# Fitting a nanobody to a bacterial DUF5615 domain-containing protein

Target sequence: MRLLSDENFNGNIVRGLFLRQPSLDLLRVQDVNLLHVDDPEILEWAAKNNRILLTHDRATMPDFAYERLFKNQKMSGMFVVSDRMSVRQAIDELLLIIEVTEQSEWDAKVLYLPLD

Starting nanobody: AVQLQASGGGFVQPGGSLRLSCAASGFTYRVLNMGWFRQAPGKEREFVSAINFRTGRTYYADSVKGRFTISRDNSKNTVYLQMNSLRAEDTATYYCAAVVYDRSSGVAEIYWGQGTQVTVSS

In silico complex, binder last:
């Protein structure tokens, strides 16, 4: 599963994911020179590179994802991780999703964590 | 299952007006966004307009800006499209769509409704 985290995504979650799954294909916007670009441009890049976006943003980033859907533009998926989740819970739920789902299942979809 | 019921299409002369409506039902989830697409014979589906149900923020295709107005009624899970100054090129089947959140899966995804015909001809 190919992931992209936004600049405000908790680095302890990213580090914990790599410690538990060293082969994880996760990039950060810091790693791909996206630190100074707006949210719609980040989503365009994620779509072109077939990456699911990880974010804590529950308001503006999902709205841009929906705007892409209404504009008939590709959206490769988004995982909205609540900032109220513990780092351990976030890692556990993200690894479960990575293990039990395929990349293509998330096309045009936004998943909200925690899982209920 | 999520259902989208569109209405208000019809025949109108150039320069005329129509008002479309679309109601979402058949769910215990929340509507996040609603909007309209259109498709003319032999053409690809194109975006017309959308509205965020939480904030009321609106979006328009360039071809309809200033002529079409989208609005919502959150209490009825309904979106409206006021189409003014209609032109022959607005002739199409108009489809409504909604982004609906499903609490049980935690997933928001888009659903498409049935079409309503709009014909602009003298």
């Amino acid at each position: 599963m190919r992931l992209l985290s936004d600049e405000n995504f908790n680095g302890n979650i990213v580090r914990g994911l790599f410690l538990r799954q060293p082969s994880l294909d996760l990039l950060r916007v810091q790693d791909v020179n996206l630190l100074h670009v707006d949210d719609p441009e980040i989503l365009e890049w994620a779509a072109k590179n077939n990456r699911i976006l990880l974010t804590h943003d529950r308001a503006t980033m999902p709205d841009f994802a929906y705007e892409r859907l209404f504009k008939n533009q590709k959206m490769s998926g988004m995982f909205v991780v609540s900032d109220r989740m513990s780092v351990r819970q976030a890692i556990d739920e993200l690894l479960l999703i990575i293990e039990v789902t395929e990349q293509s299942e998330w096309d045009a979809k936004v998943l909200y964590l925690p899982l209920d | 299952a999520v259902q989208l019921q569109a209405s208000g299409g019809g025949f109108v002369q150039p320069g005329g007006s129509l008002r479309l409506s679309c109601a979402a039902s058949g769910f215990t989830y929340r509507v996040l966004n609603m909007g309209w697409f259109r498709q003319a014979p032999g053409k690809e589906r194109e975006f017309v307009s959308a509205i965020n149900f939480r904030t009321g923020r609106t979006y328009y295709a360039d071809s309809v800006k200033g002529r079409f107005t989208i609005s919502r009624d959150n209490s009825k899970n309904t979106v409206y499209l006021q189409m003014n100054s209609l032109r022959a090129e607005d002739t199409a089947t108009y489809y409504c769509a909604a982004v609906v959140y499903d609490r049980s899966s935690g997933v928001a995804e888009i659903y498409w409704g049935q079409g309503t015909q709009v014909t602009v001809s003298s």

The nanobody's CDR1, CDR2 and framework face a helical surface bearing target D63, Y66, E67 and F70. CDR3 reaches both this surface and the target's K109–Y112 strand. Numbering is sequential along each chain, and residues belong to the binder unless marked as the target's.

No binding is measured here; all structures and outcomes are computed predictions. Each mutant is made from the running best, initially the starting nanobody, and its swaps carry forward only where stated.

## CDR3 and the neighbouring loops

Problem: Is R103F+V107I better, worse or the same as the running best for binding?

Solution: About the same, as predicted. I107 keeps valine's contact with target K109 and also reaches target W106, while F103 loses arginine's faint touch on target D116. The exchange brings no evident gain.

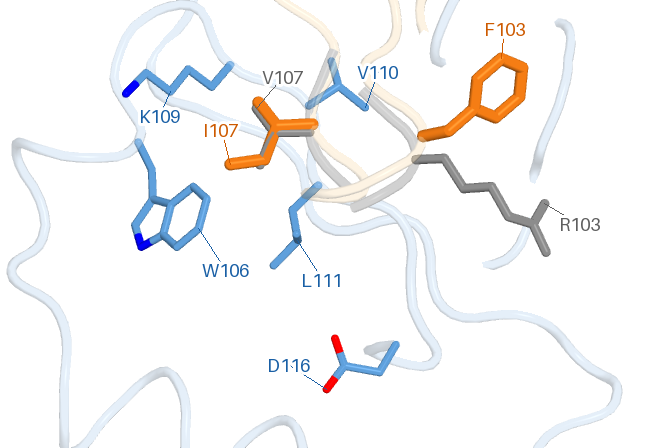
R103F+V107I near target W106, K109 and D116, with old side chains gray, new ones orange and target residues blue. Throughout, dashed lines are the polar contacts of just the one model drawn; the text counts only contacts that most of the models share.

Problem: Should R103F+I110L go into the affinity-maturation round?

Solution: Optional; predicted binding seems unaffected. Position 103 grazes target D116 with either side chain. I110 rests against target L69 and F70, whereas the similarly hydrophobic leucine keeps only the latter contact.

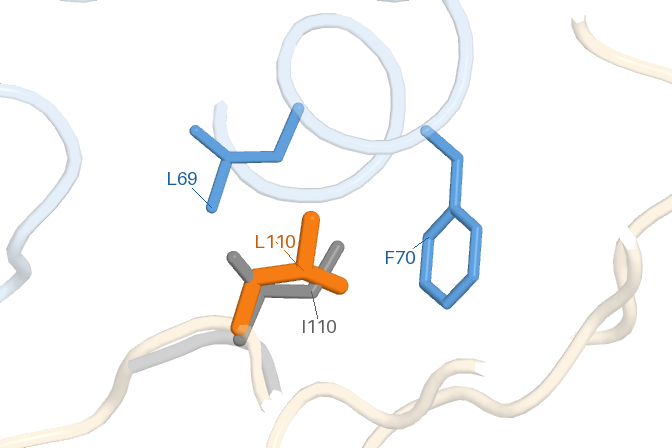
I110L beside target L69 and F70.

Problem: Up, down or flat: binding after G106D+A108V?

Solution: Far down, in the prediction. G106 and A108 form backbone-to-backbone hydrogen bonds with target Y112 and V110, respectively, and A108 also touches target Y66. The mutant cannot be placed reliably, so disruption of this pairing is only a guess.

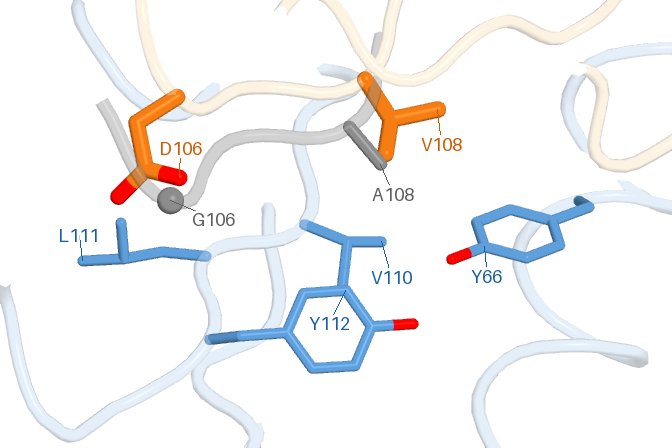
G106D+A108V near target Y66, V110 and Y112.

Problem: Does R54Y+A108P strengthen or weaken the complex?

Solution: It greatly weakens the modelled complex, leaving no dependable arrangement. Tyrosine cannot reproduce R54's salt bridge to target D63, and proline lacks the backbone NH that may pair with target V110. Either could be responsible.

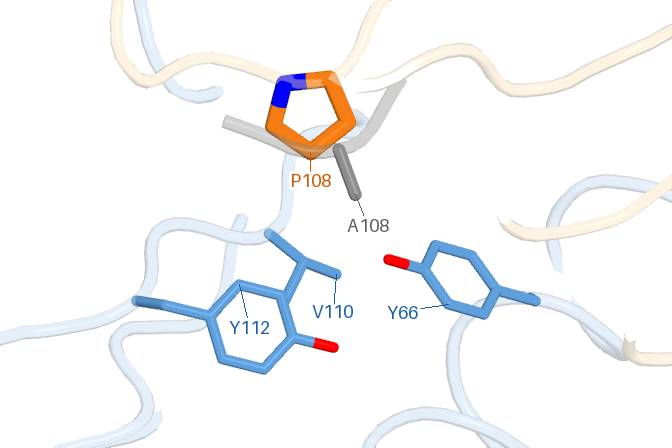
A108P beside target Y66, V110 and Y112.

Problem: Will G35S+N52E let the binder engage more strongly?

Solution: No, it is expected to engage far less strongly, and its placement is uncertain. Originally, G35 grazes target F70 and N52 hydrogen-bonds to target D63. Glutamate might repel that aspartate, or serine might crowd the space glycine leaves.

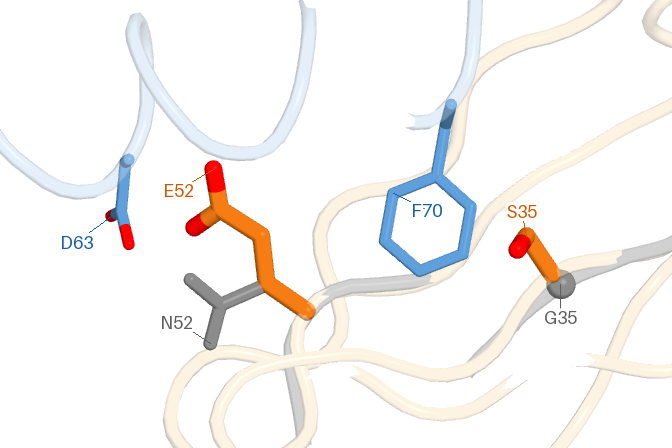
G35S+N52E overlaid on the earlier design's pose, near target D63 and F70.

## Along the helical face

Problem: Is N33M better, worse or the same as the running best?

Solution: Predicted to be better, so it becomes the running best. Both asparagine and methionine lie against target Y66 and F70. The flexible, nonpolar methionine probably suits these aromatic rings better than a polar amide does.

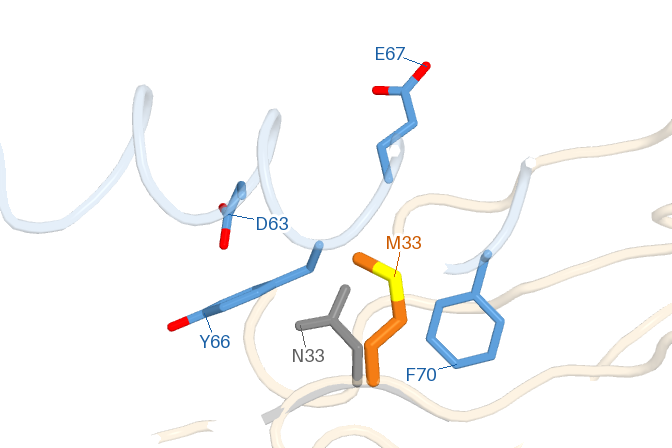
N33M among target D63, Y66, E67 and F70.

Problem: Should R54A+R103Y go into the affinity-maturation round?

Solution: No; it seems to undermine computed binding. The salt bridge from R54 to target D63 disappears, as does R103's marginal contact with target D116. The bridge is the likelier loss, since earlier mutants tolerate an aromatic residue at 103.

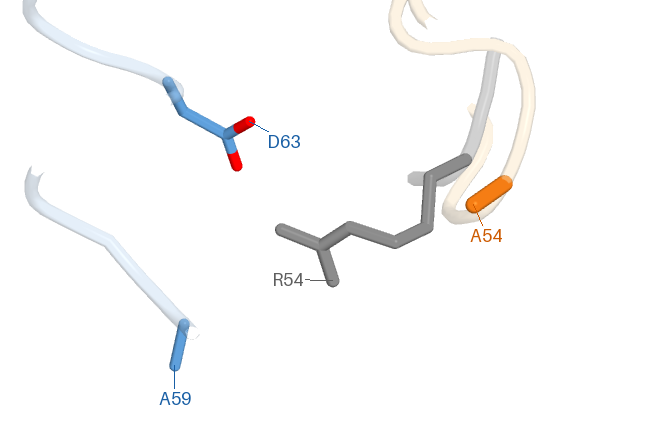
R54A near target A59 and D63.

Problem: Up, down or flat: binding after Y101F+I110L?

Solution: Flat, in the prediction. F101 leans on target Y112 as tyrosine does, suggesting the hydroxyl is dispensable. L110 again keeps target F70 but loses target L69, and F47 parts from target K71.

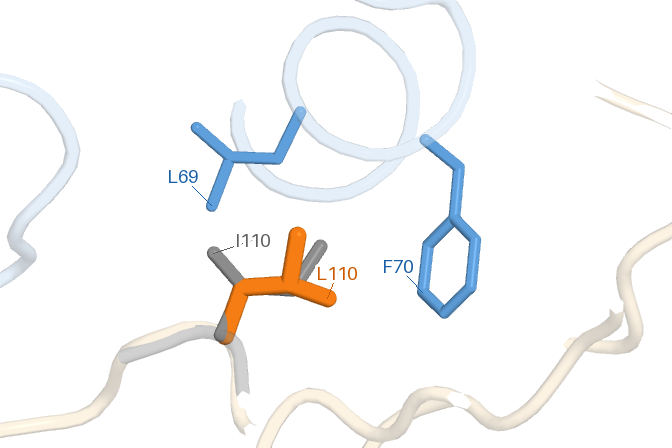
I110L next to target L69 and F70.

Problem: Does M33G+V107D strengthen or weaken the complex?

Solution: It is predicted to weaken it sharply, with no trustworthy bound structure. Glycine removes the side chain resting on target Y66 and F70, while aspartate replaces valine against target K109. Lost nonpolar packing at either position is a plausible cause.

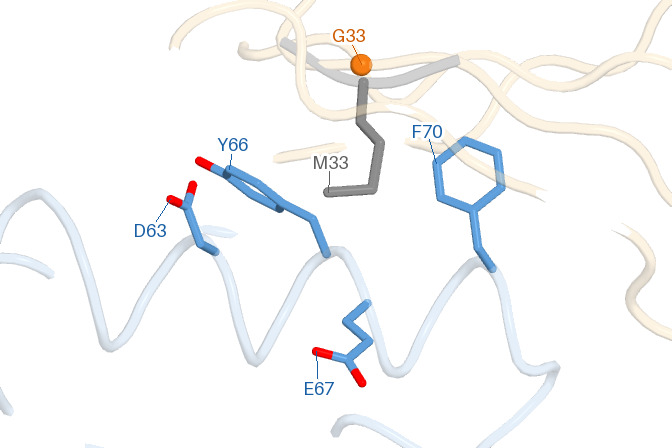
M33G overlaid on the earlier design's pose, near target Y66 and F70.

## Between the helix and the strand

Problem: Will M34Q+A108V let the binder engage more strongly?

Solution: No, modelled binding is weaker. Position 34 still skims target F70. V108 retains alanine's contact with target Y66 and backbone bond to target V110, and adds packing against target V110 and Y112. These contacts do not explain the decline.

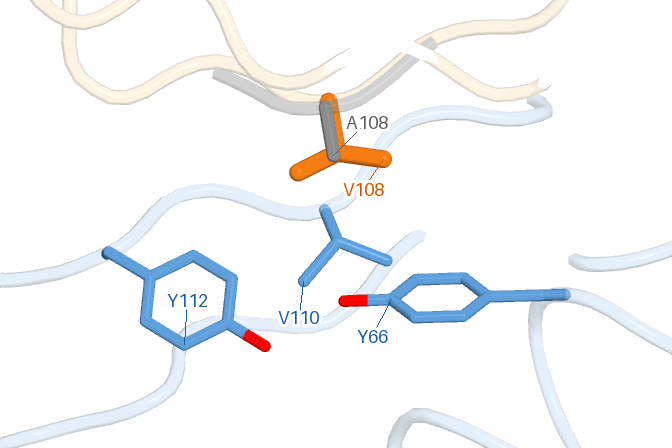
A108V among target Y66, V110 and Y112.

Problem: Is A98V+A108L better, worse or the same as the running best?

Solution: Far worse, by prediction, and no reliable placement emerges. A98 only brushes target F70, while A108 sits against target Y66 and bonds to the strand. Larger side chains may crowd the interface or distort CDR3.

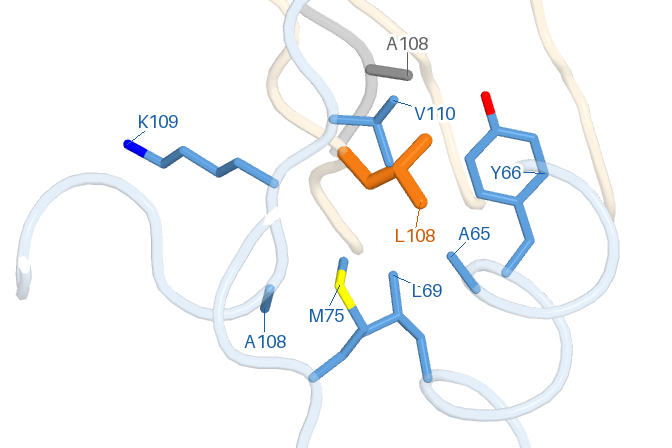
A108L overlaid on the earlier design's pose, near target Y66, L69 and V110.

Problem: Should R54L+V107I go into the affinity-maturation round?

Solution: No; predicted binding suffers badly. L54 abandons the salt bridge to target D63, while I107 again adds target W106 to its contact with target K109. Because V107I appears earlier in a neutral mutant, suspicion falls on R54L.

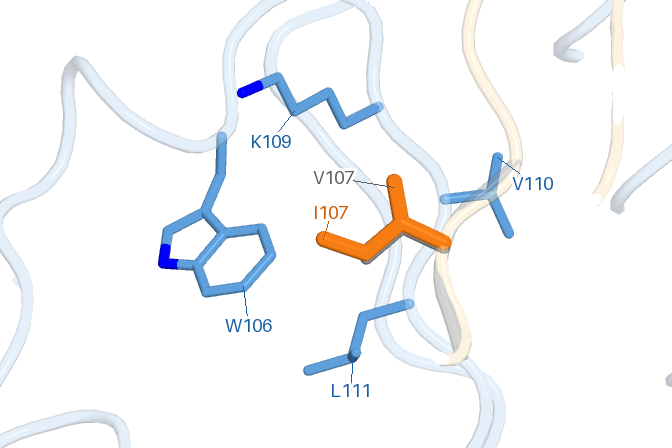
V107I beside target W106 and K109.

Problem: Up, down or flat: binding after L32W+T55A?

Solution: Far down, as computed. W32 keeps leucine's contact with target Y66 and extends to target Y112; A55 loses threonine's light touch on target D63. The contacts offer no clear reason for so large a fall.

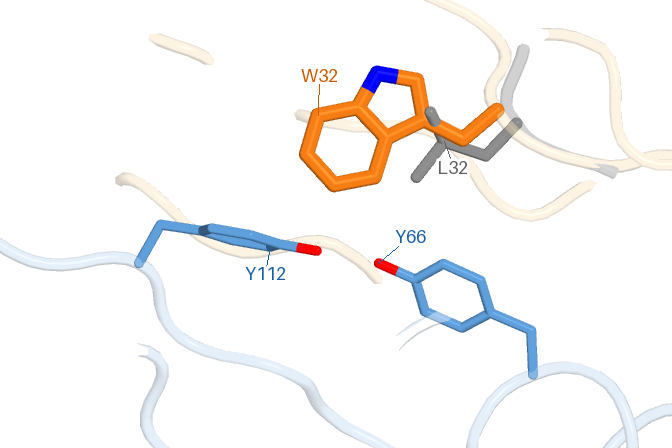
L32W near target Y66 and Y112.

Problem: Does R54Q+S105G strengthen or weaken the complex?

Solution: It greatly weakens the predicted complex, whose geometry becomes uncertain. Neutral glutamine cannot form the salt bridge to target D63. S105 scarcely meets target L111, though glycine there might loosen the loop.

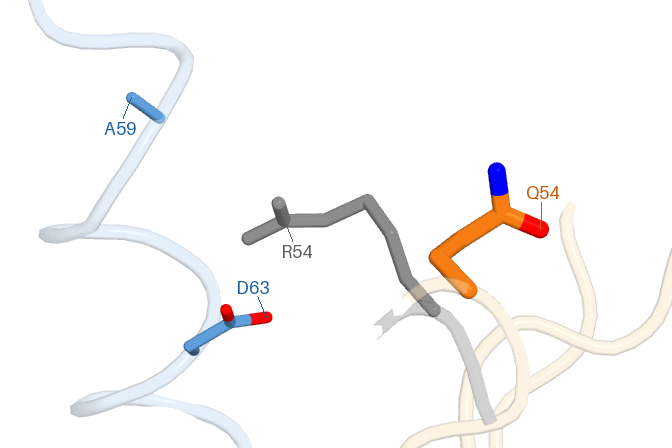
R54Q beside target A59 and D63.

Problem: Will L32N+G106R let the binder engage more strongly?

Solution: Yes, stronger binding is predicted, and both swaps join N33M in the running best. N32 stays against target Y66 and adds a hydrogen bond to it. R106 preserves the backbone bond to target Y112, lies along target L115 and D116, and hydrogen-bonds to the latter's backbone. Either swap, or both, may supply the gain.

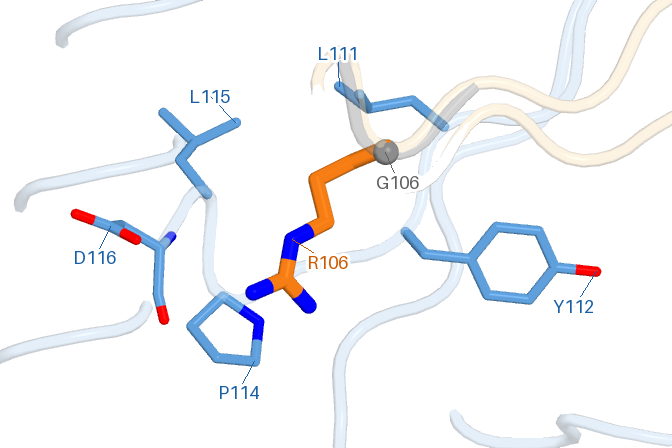
G106R near target Y112, P114, L115 and D116.

## The edges of the site

Problem: Is Y101E+V107I better, worse or the same as the running best?

Solution: Much the same in the model. E101 still rests on target Y112, so an aromatic ring seems unnecessary here. I107 touches target W106 as well as target K109, and R106 shifts its packing from target L115 to target Y112.

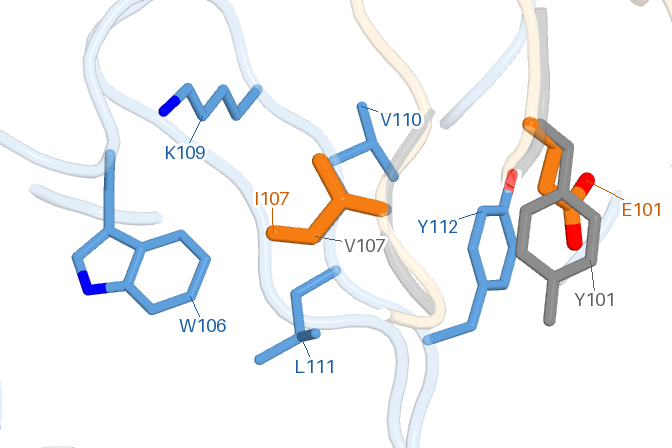
Y101E+V107I near target W106, K109 and Y112.

Problem: Should R54W go into the affinity-maturation round?

Solution: No; it severely undermines predicted binding. R54 touches target A59 and bridges to target D63, whereas tryptophan finds no lasting contact. Elsewhere, F37 loses target F70 and R106 gains a hydrogen bond to the backbone of target L115. This lone swap is the clearest evidence that the charge pair matters.

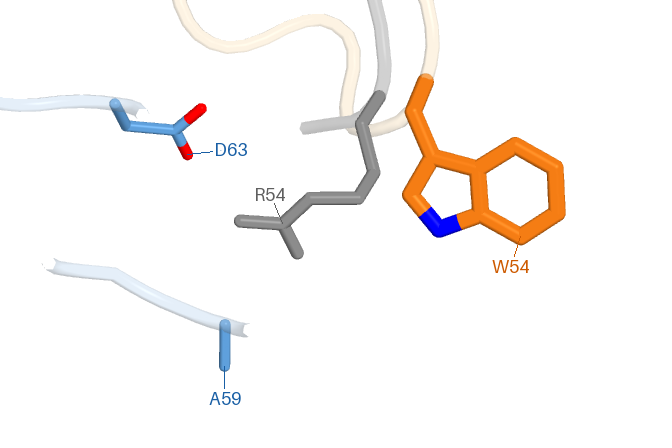
R54W near target A59 and D63.

Problem: Up, down or flat: binding after N52L+I110M?

Solution: Up, in the prediction, and both swaps enter the running best. L52 replaces a hydrogen bond to target D63 with packing, while M110 keeps target L69 and F70. M33 now touches target E67, Y59 hydrogen-bonds to that glutamate, and F47 loses target K71. The binder may sit better on the helix, but neither swap can be credited alone.

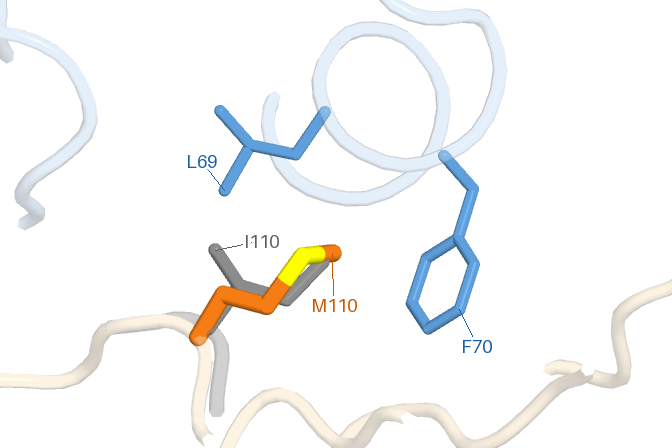
I110M beside target L69 and F70.

## What the target wants

The overall best design carries L32N+N33M+N52L+G106R+I110M. It has a confidently modelled interface and is predicted to bind far better than the start.

Final sequence: AVQLQASGGGFVQPGGSLRLSCAASGFTYRVNMMGWFRQAPGKEREFVSAILFRTGRTYYADSVKGRFTISRDNSKNTVYLQMNSLRAEDTATYYCAAVVYDRSSRVAEMYWGQGTQVTVSS

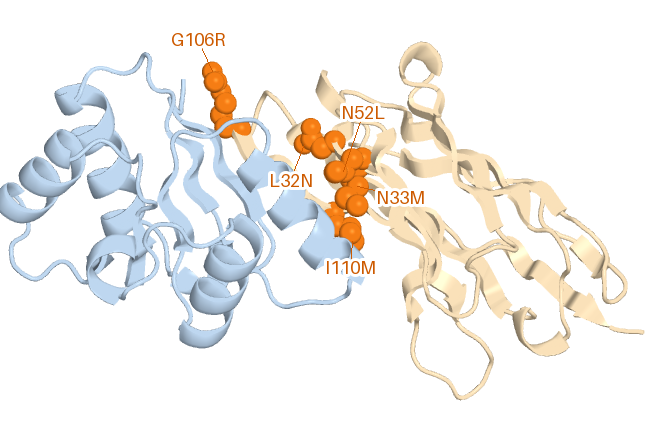
The whole final complex, with the target pale blue, the binder pale orange and side chains that differ from the start as orange spheres.

The predictions favor arginine at binder position 54, opposite target D63; every mutant that replaces it fares worse. They also favor nonpolar cover over target Y66, L69 and F70, with methionine at binder position 33 and a hydrophobic residue at 110, where isoleucine, leucine and methionine all appear acceptable.

Along the strand, the favored designs preserve backbone hydrogen bonds from binder positions 106 and 108 and keep a small alanine at 108. Asparagine at 32 with arginine at 106 helps as a pair, as does leucine at 52 with methionine at 110. Positions 101, 103 and 107 tolerate some variety.

The predictions disfavor mutants containing larger residues or proline at 108, tryptophan at 32, glycine at 33, or acidic residues at 52, 106 or 107, although each of these comes with a second swap. Extra contacts alone do not ensure better predicted binding.